User: What surface does the binder cover on this target, a PH domain-containing protein from Curtobacterium?

Target sequence: MGDHSTPLLKKVATYLADHENSGAADIIPGYAPPTSSRPSRRIEVGGRLTLTPEVIWFHAHPLNFARSDFGIPVEEIARLDDVSSGLRKKVRITLRSGIEPTFLMWGIPRFIEAVERARSAL

Starting minibinder, 74 residues: MTLDEVLARVFDDPDADGVLPEPLERSPDGSYTVYRAFAESTSGRERILRLYIRDDADPATGRFTLLRVEILNQ

Advisor: It covers strands bearing the target's Lys11, Val12, Glu44, Arg48 and Leu104, along with loops bearing Gly86 to Lys89, Met105 and Trp106. The site mixes charges with exposed hydrophobic side chains. All structures and outcomes here are computed, with no experiment behind them.

User: What happens in the opening round, with L3M in the binder's helix and V19A in its first strand?

Advisor: Predicted binding is far weaker. In the parent sequence, meaning the best design so far, Leu3 rests on the target's Trp106, and Val19 on its Val12, Leu104 and Met105. The variant has no reliable placement. Alanine may leave that hydrophobic patch underfilled, but the two replacements cannot be judged separately.

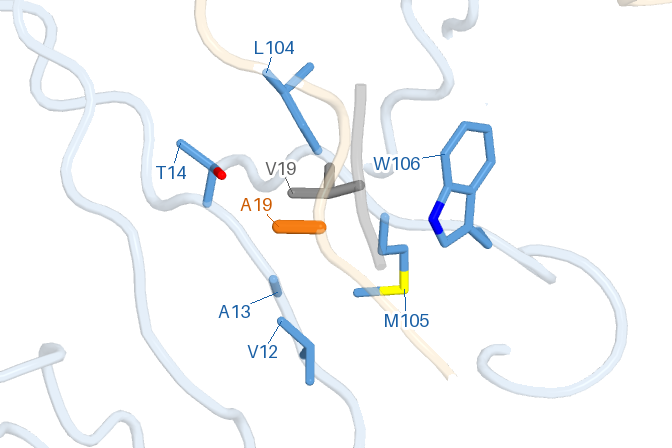
V19A near the target's Val12, Leu104 and Met105, with the old side chain gray, the new one orange and target residues blue. Only one of the repeated predictions is pictured each time, with dashes for its possible hydrogen bonds; the text follows the consensus of the predictions, so the two can differ.

User: And L3M paired with the loop replacement E22Q?

Advisor: This comes out far behind in the prediction. Glutamine should ease the repulsion between the binder's Glu22 and the target's Glu44, yet no dependable complex emerges. Both rounds share L3M, which casts suspicion on flexible methionine against the target's Trp106 without proving it responsible.

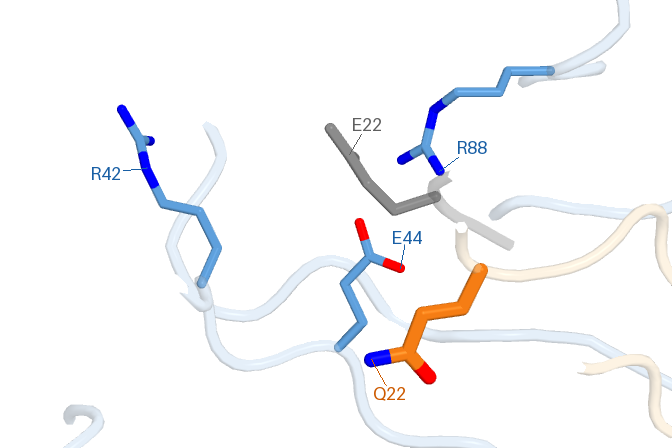
E22Q with the target's Arg42, Glu44 and Arg88.

User: How do L24P and T61G, both in loops, fare?

Advisor: Predicted affinity is higher, and both join the parent sequence. Position 24 makes no lasting contact before or after, while Gly61 grazes the target's Lys89, which Thr61 does not. Nearby, the binder's Ala60 gains a backbone hydrogen bond to Lys89, and its Pro59 meets the target's Leu87 as Ala57 leaves it. The Glu22 repulsion also disappears. Proline restricts a backbone and glycine frees it, so the loops may settle more comfortably.

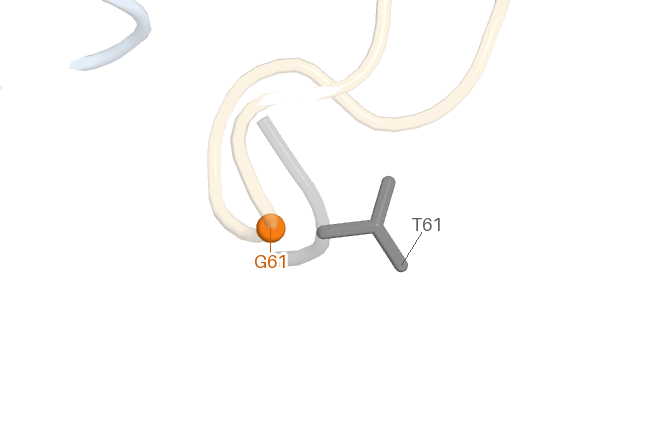
T61G, with no target residue near enough to draw.

User: What about P21T and G62D, also in loops?

Advisor: The pair is superior by the score and is carried forward. Pro21 lies against the target's Thr14, whereas Thr21 only brushes Thr14, Glu44, Arg88 and Leu104. Gly62 skims the target, while Asp62 rests on its Trp106. The binder's Glu22 and Gly61 gain backbone hydrogen bonds to the target's Glu44 and Lys89, respectively. These may outweigh the packing that the binder's Val19 loses with Val12, and its Pro59 with Gly86 and Leu87.

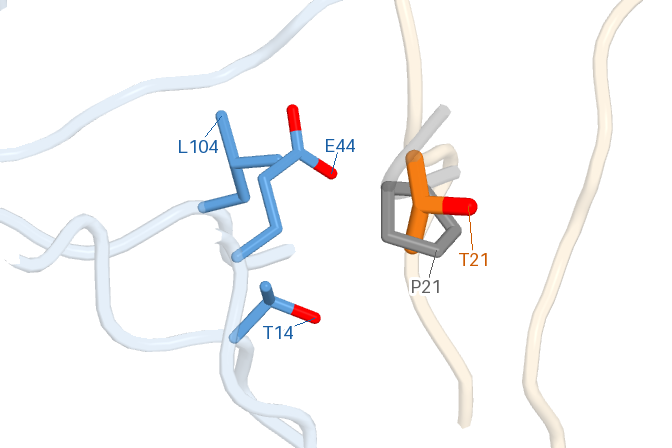
P21T with the target's Thr14, Glu44 and Leu104.

User: What comes of D17Y in the first strand and F64L in a loop?

Advisor: The design is much less likely to bind, by the model, and finds no convincing position. The parent's Asp17 forms a salt bridge with the target's Lys11, hydrogen-bonds to the Val12 backbone and packs against that residue. Its Phe64 covers the target's Leu87. Tyrosine lacks the charge and leucine offers less surface, so either could be costly.

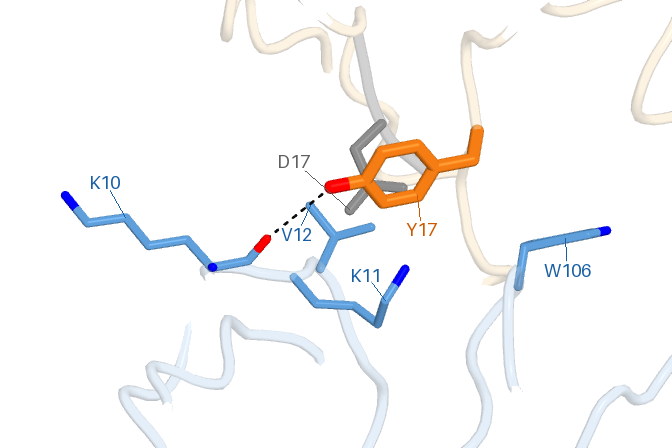
D17Y with the target's Lys10, Lys11, Val12 and Trp106.

User: And the strand replacements L20M and E46D?

Advisor: Predicted affinity is about the same, so the parent sequence stays. Met20 sits against the target's Leu87 and Trp106 just as Leu20 does, consistent with their similar size and hydrophobicity. The shorter Asp46 loses the hydrogen bond that the binder's Glu46 makes to the target's His61, suggesting that this bond is dispensable.

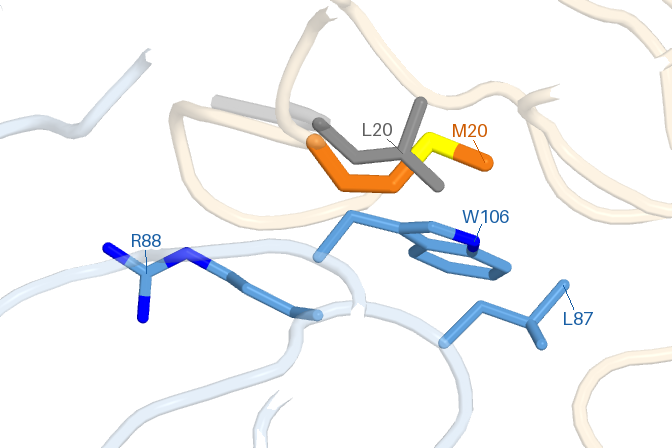
L20M with the target's Leu87, Arg88 and Trp106.

User: How does the helix respond to L3A and D4K?

Advisor: Predicted binding is much weaker. Ala3 still touches the target's Trp106, with less surface than leucine offers, and Lys4 loses the faint contact Asp4 has there. The binder's Leu7 moves onto Trp106 as its Asp62 leaves, and its Val19 gains the target's Val12 and Ala13. Poorer coverage of the tryptophan could explain this, as could the charge reversal.

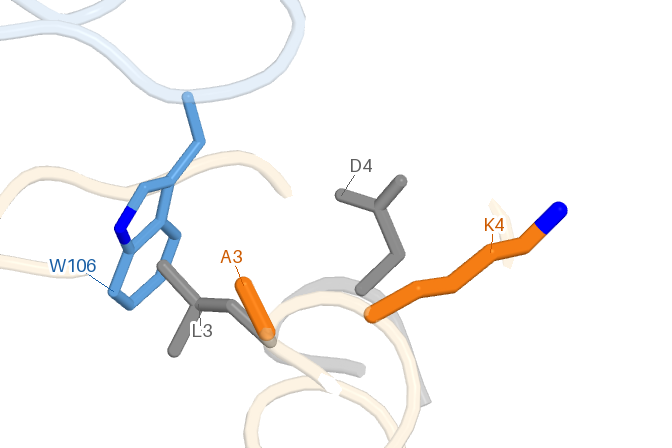
L3A and D4K with the target's Trp106.

User: What do Y35H and F38E do in the second strand?

Advisor: They come out ahead in the prediction and enter the parent sequence. His35 keeps the contact Tyr35 has with the target's Leu87. Phe38 only grazes the target's Val12, while Glu38 lightly touches Val12, Thr14, Gly46 and His61. The binder's Pro23 also gains packing on the target's Arg88. A polar residue may suit this loosely contacted spot better than phenylalanine, though the contacts give no clear explanation.

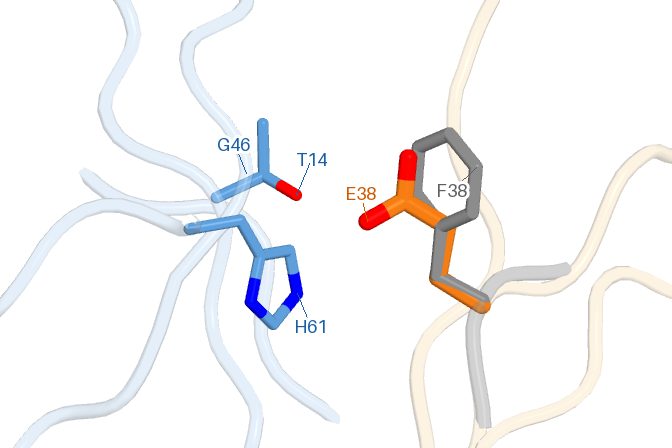
F38E with the target's Thr14, Gly46 and His61.

User: What about D17T with F64E?

Advisor: This is far inferior by the score, and its placement is uncertain. Threonine can hydrogen-bond but cannot replace Asp17's salt bridge to the target's Lys11. Glutamate puts a charge where Phe64 meets the target's hydrophobic Leu87. Either mismatch could account for the result.

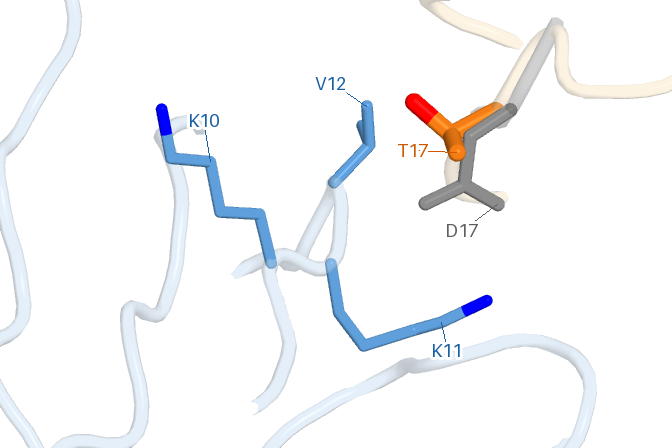
D17T overlaid on the parent's pose, with the target's Lys10, Lys11 and Val12.

User: And T21K with F64V?

Advisor: Predicted affinity is far lower. Lys21 turns Thr21's light touch on the target's Thr14 into a hydrogen bond, and Val64 still reaches the target's Leu87 despite being smaller than phenylalanine. However, the binder's Glu22 loses its backbone hydrogen bonds to the target's Glu44 and Arg88 and again faces Glu44's like charge, while its Pro23 leaves Arg88. The new bond apparently cannot compensate for the disturbed loop.

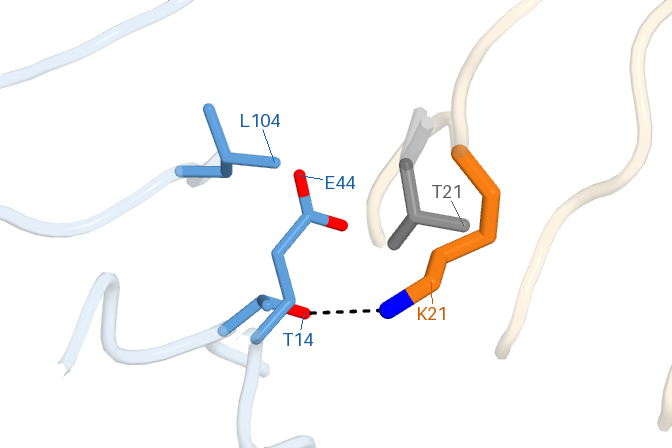
T21K with the target's Thr14, Glu44 and Leu104.

User: What happens with isoleucine at two positions, L3I and V19I?

Advisor: The variant falls far behind in the prediction, with no trustworthy docking. The parent's Leu3 meets the target's Trp106, and its Val19 meets Leu104 and Met105. Isoleucine preserves hydrophobicity but moves a branch at position 3 and adds a carbon at 19, so exact shape seems to matter at one or both.

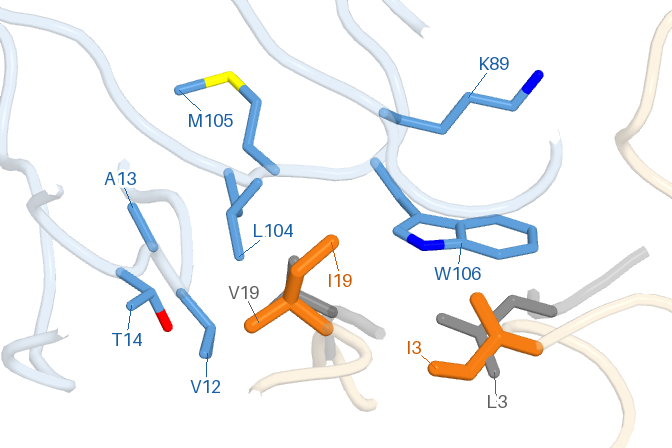
V19I and L3I with target residues including Leu104, Met105 and Trp106.

User: How about D17R and V19A?

Advisor: By the model, this design is far less likely to bind. Arginine would bring a positive charge toward the target's Lys11, where Asp17 has a salt bridge, and alanine shrinks the side chain facing the target's Leu104 and Met105. No credible arrangement emerges to show which matters more.

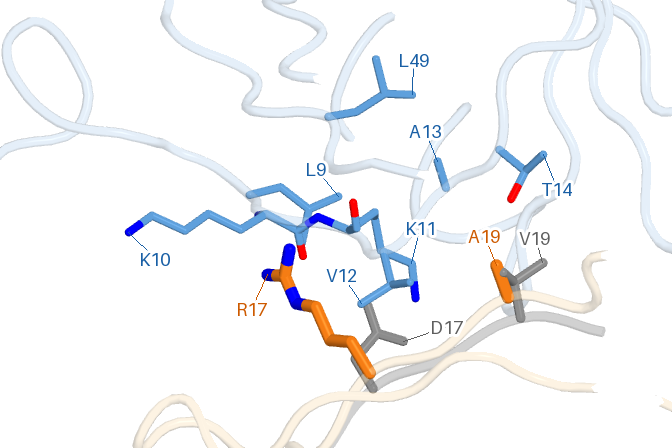
D17R and V19A overlaid on the parent's pose, with target residues including Lys11, Val12 and Thr14.

User: And V19N with T21A?

Advisor: Predicted binding is much weaker. Asn19 keeps valine's contacts with the target's Leu104 and Met105, reaches Val12, and hydrogen-bonds to Thr14 and the Leu104 and Met105 backbone. Ala21, like threonine, makes only glancing contact. Yet the binder's Leu20 leaves the target's Leu87, and its Glu22 loses its backbone bonds. Burying an amide means stripping away water, a cost the new bonds may not repay.

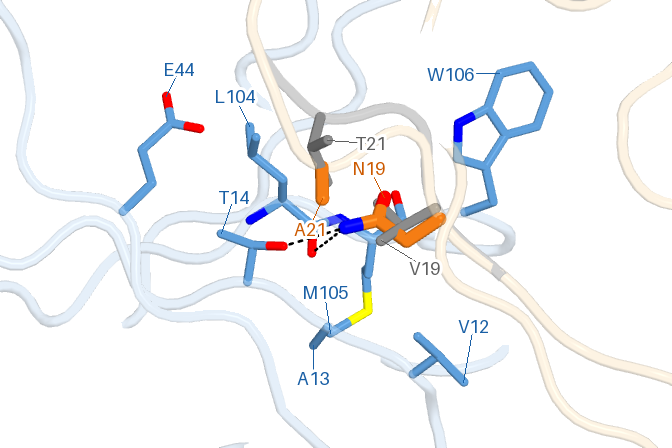
V19N and T21A with target residues including Thr14, Leu104 and Met105.

User: What follows from T2F, just before the helix, and V19W?

Advisor: The score rates this far inferior, and the binder has no well-defined position. The parent's Thr2 only brushes the target's Trp106, so phenylalanine has little existing contact to build on. Tryptophan may be too bulky for Val19's place against the target's Leu104 and Met105, though neither effect is isolated.

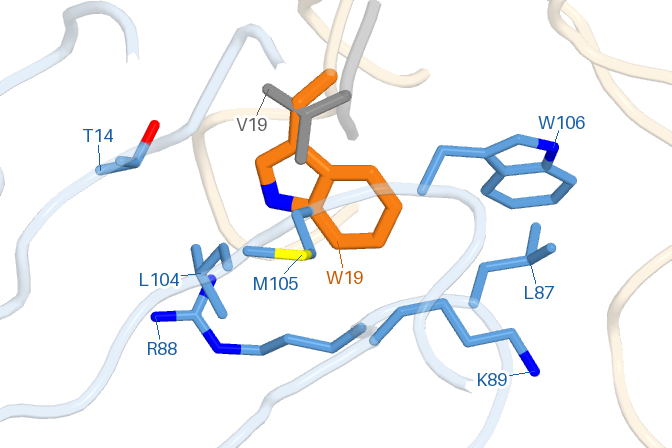
V19W with target residues including Leu104, Met105 and Trp106.

User: How do the loop replacements P23Q and G61W fare?

Advisor: They finish roughly level in the prediction and are not kept. Gln23 packs against the target's Arg88, as proline does. Trp61 gives up glycine's backbone hydrogen bond to the target's Lys89 and makes no persistent contact, while the binder's Asp17 adds packing on the target's Lys11. The bond at position 61 therefore looks optional.

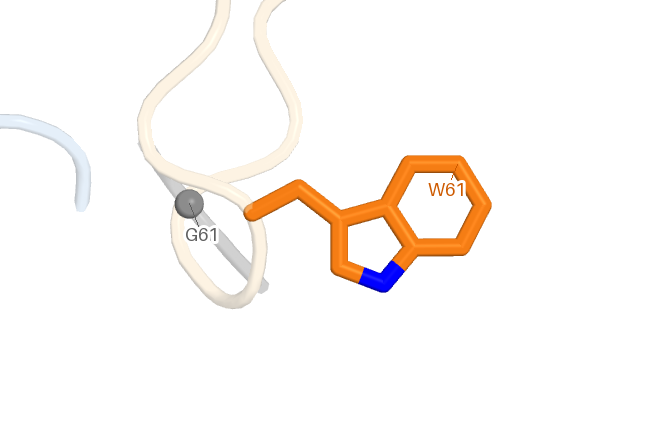
G61W with the parent overlaid on the variant's pose and no target residue near enough to draw.

User: And G61W combined with L20W?

Advisor: Predicted affinity is much lower. Trp20 retains leucine's contacts with the target's Leu87 and Trp106, and Trp61 trades the Lys89 bond for packing on Leu87. The binder's Glu22 loses its backbone bonds, and its Pro23 leaves the target's Arg88. Since G61W is tolerated alongside P23Q, the bulk of Trp20 is the likelier problem, alone or together with Trp61.

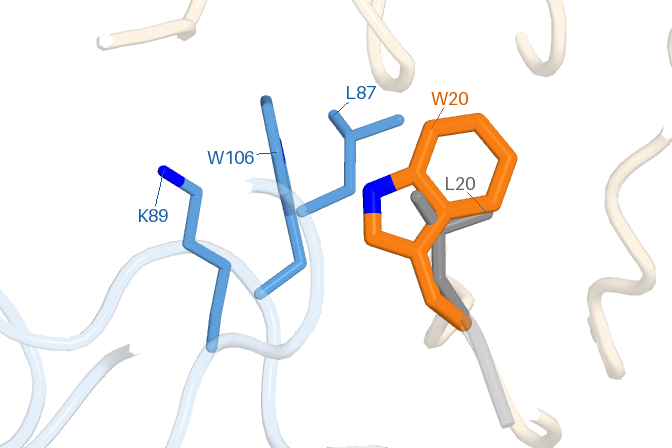
L20W with the target's Leu87, Lys89 and Trp106.

User: What about D17A with E22Y?

Advisor: This lands far behind in the prediction. Ala17 merely grazes the target's Val12, losing aspartate's hydrogen bond there and its salt bridge to Lys11. Tyr22 leans on the target's Glu44 in place of the backbone bonds to Glu44 and Arg88, and the binder's Pro23 loses Arg88 too. Two polar anchors seem to give way together.

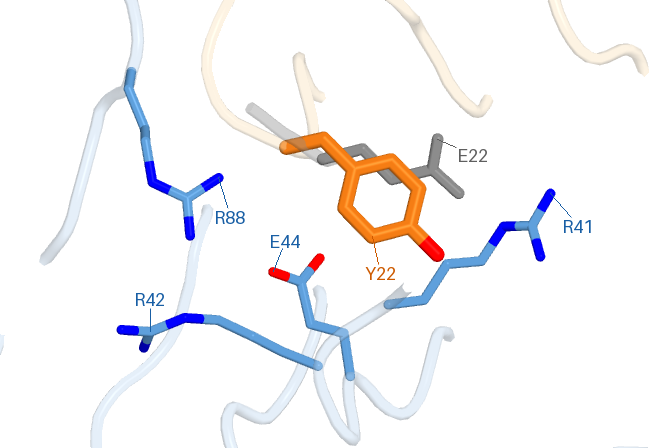
E22Y with the target's Arg41, Arg42, Glu44 and Arg88.

User: Which design is best overall, and what does this target want?

Advisor: The best carries P21T, L24P, Y35H, F38E, T61G and G62D. Its predicted binding is far stronger than the starting design's, and its interface is modelled with confidence.

Final sequence: MTLDEVLARVFDDPDADGVLTEPPERSPDGSYTVHRAEAESTSGRERILRLYIRDDADPAGDRFTLLRVEILNQ

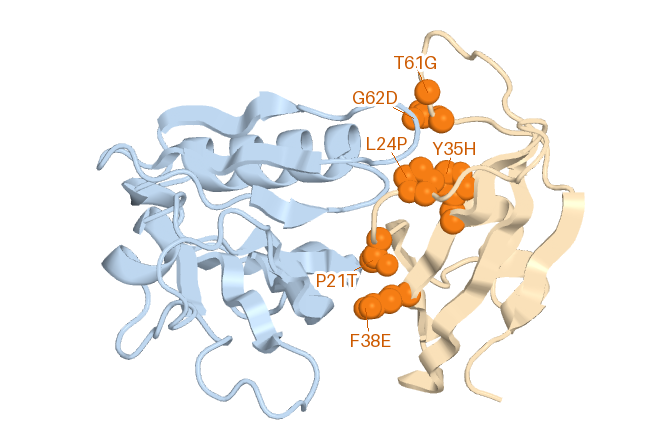
The whole final complex, with the target pale blue, the binder pale orange and side chains that differ from the start as orange spheres.

The predictions favor a closely fitted hydrophobic center: the binder's Leu3 on the target's Trp106, Val19 on Leu104 and Met105, and leucine or methionine at 20 against Leu87 and Trp106. The binder's Phe64, supported by His35 and Ile53, covers the target's Leu87.

Around that center, they favor acidic residues facing the target's positive charges: the binder's Asp17 with Lys11, Glu40 with Arg48, and Asp62 with Lys89. They also favor a loop that lets the binder's Glu22 backbone bond to the target's Glu44 and Arg88, with position 23 resting on Arg88.

The predictions argue against removing the charge at binder position 17, altering Leu3, Val19 or Phe64, or putting a bulky ring at 20. Because replacements come in pairs, these individual preferences remain inferences. The modelled gains come from loops and lightly contacting positions, with those central side chains left intact.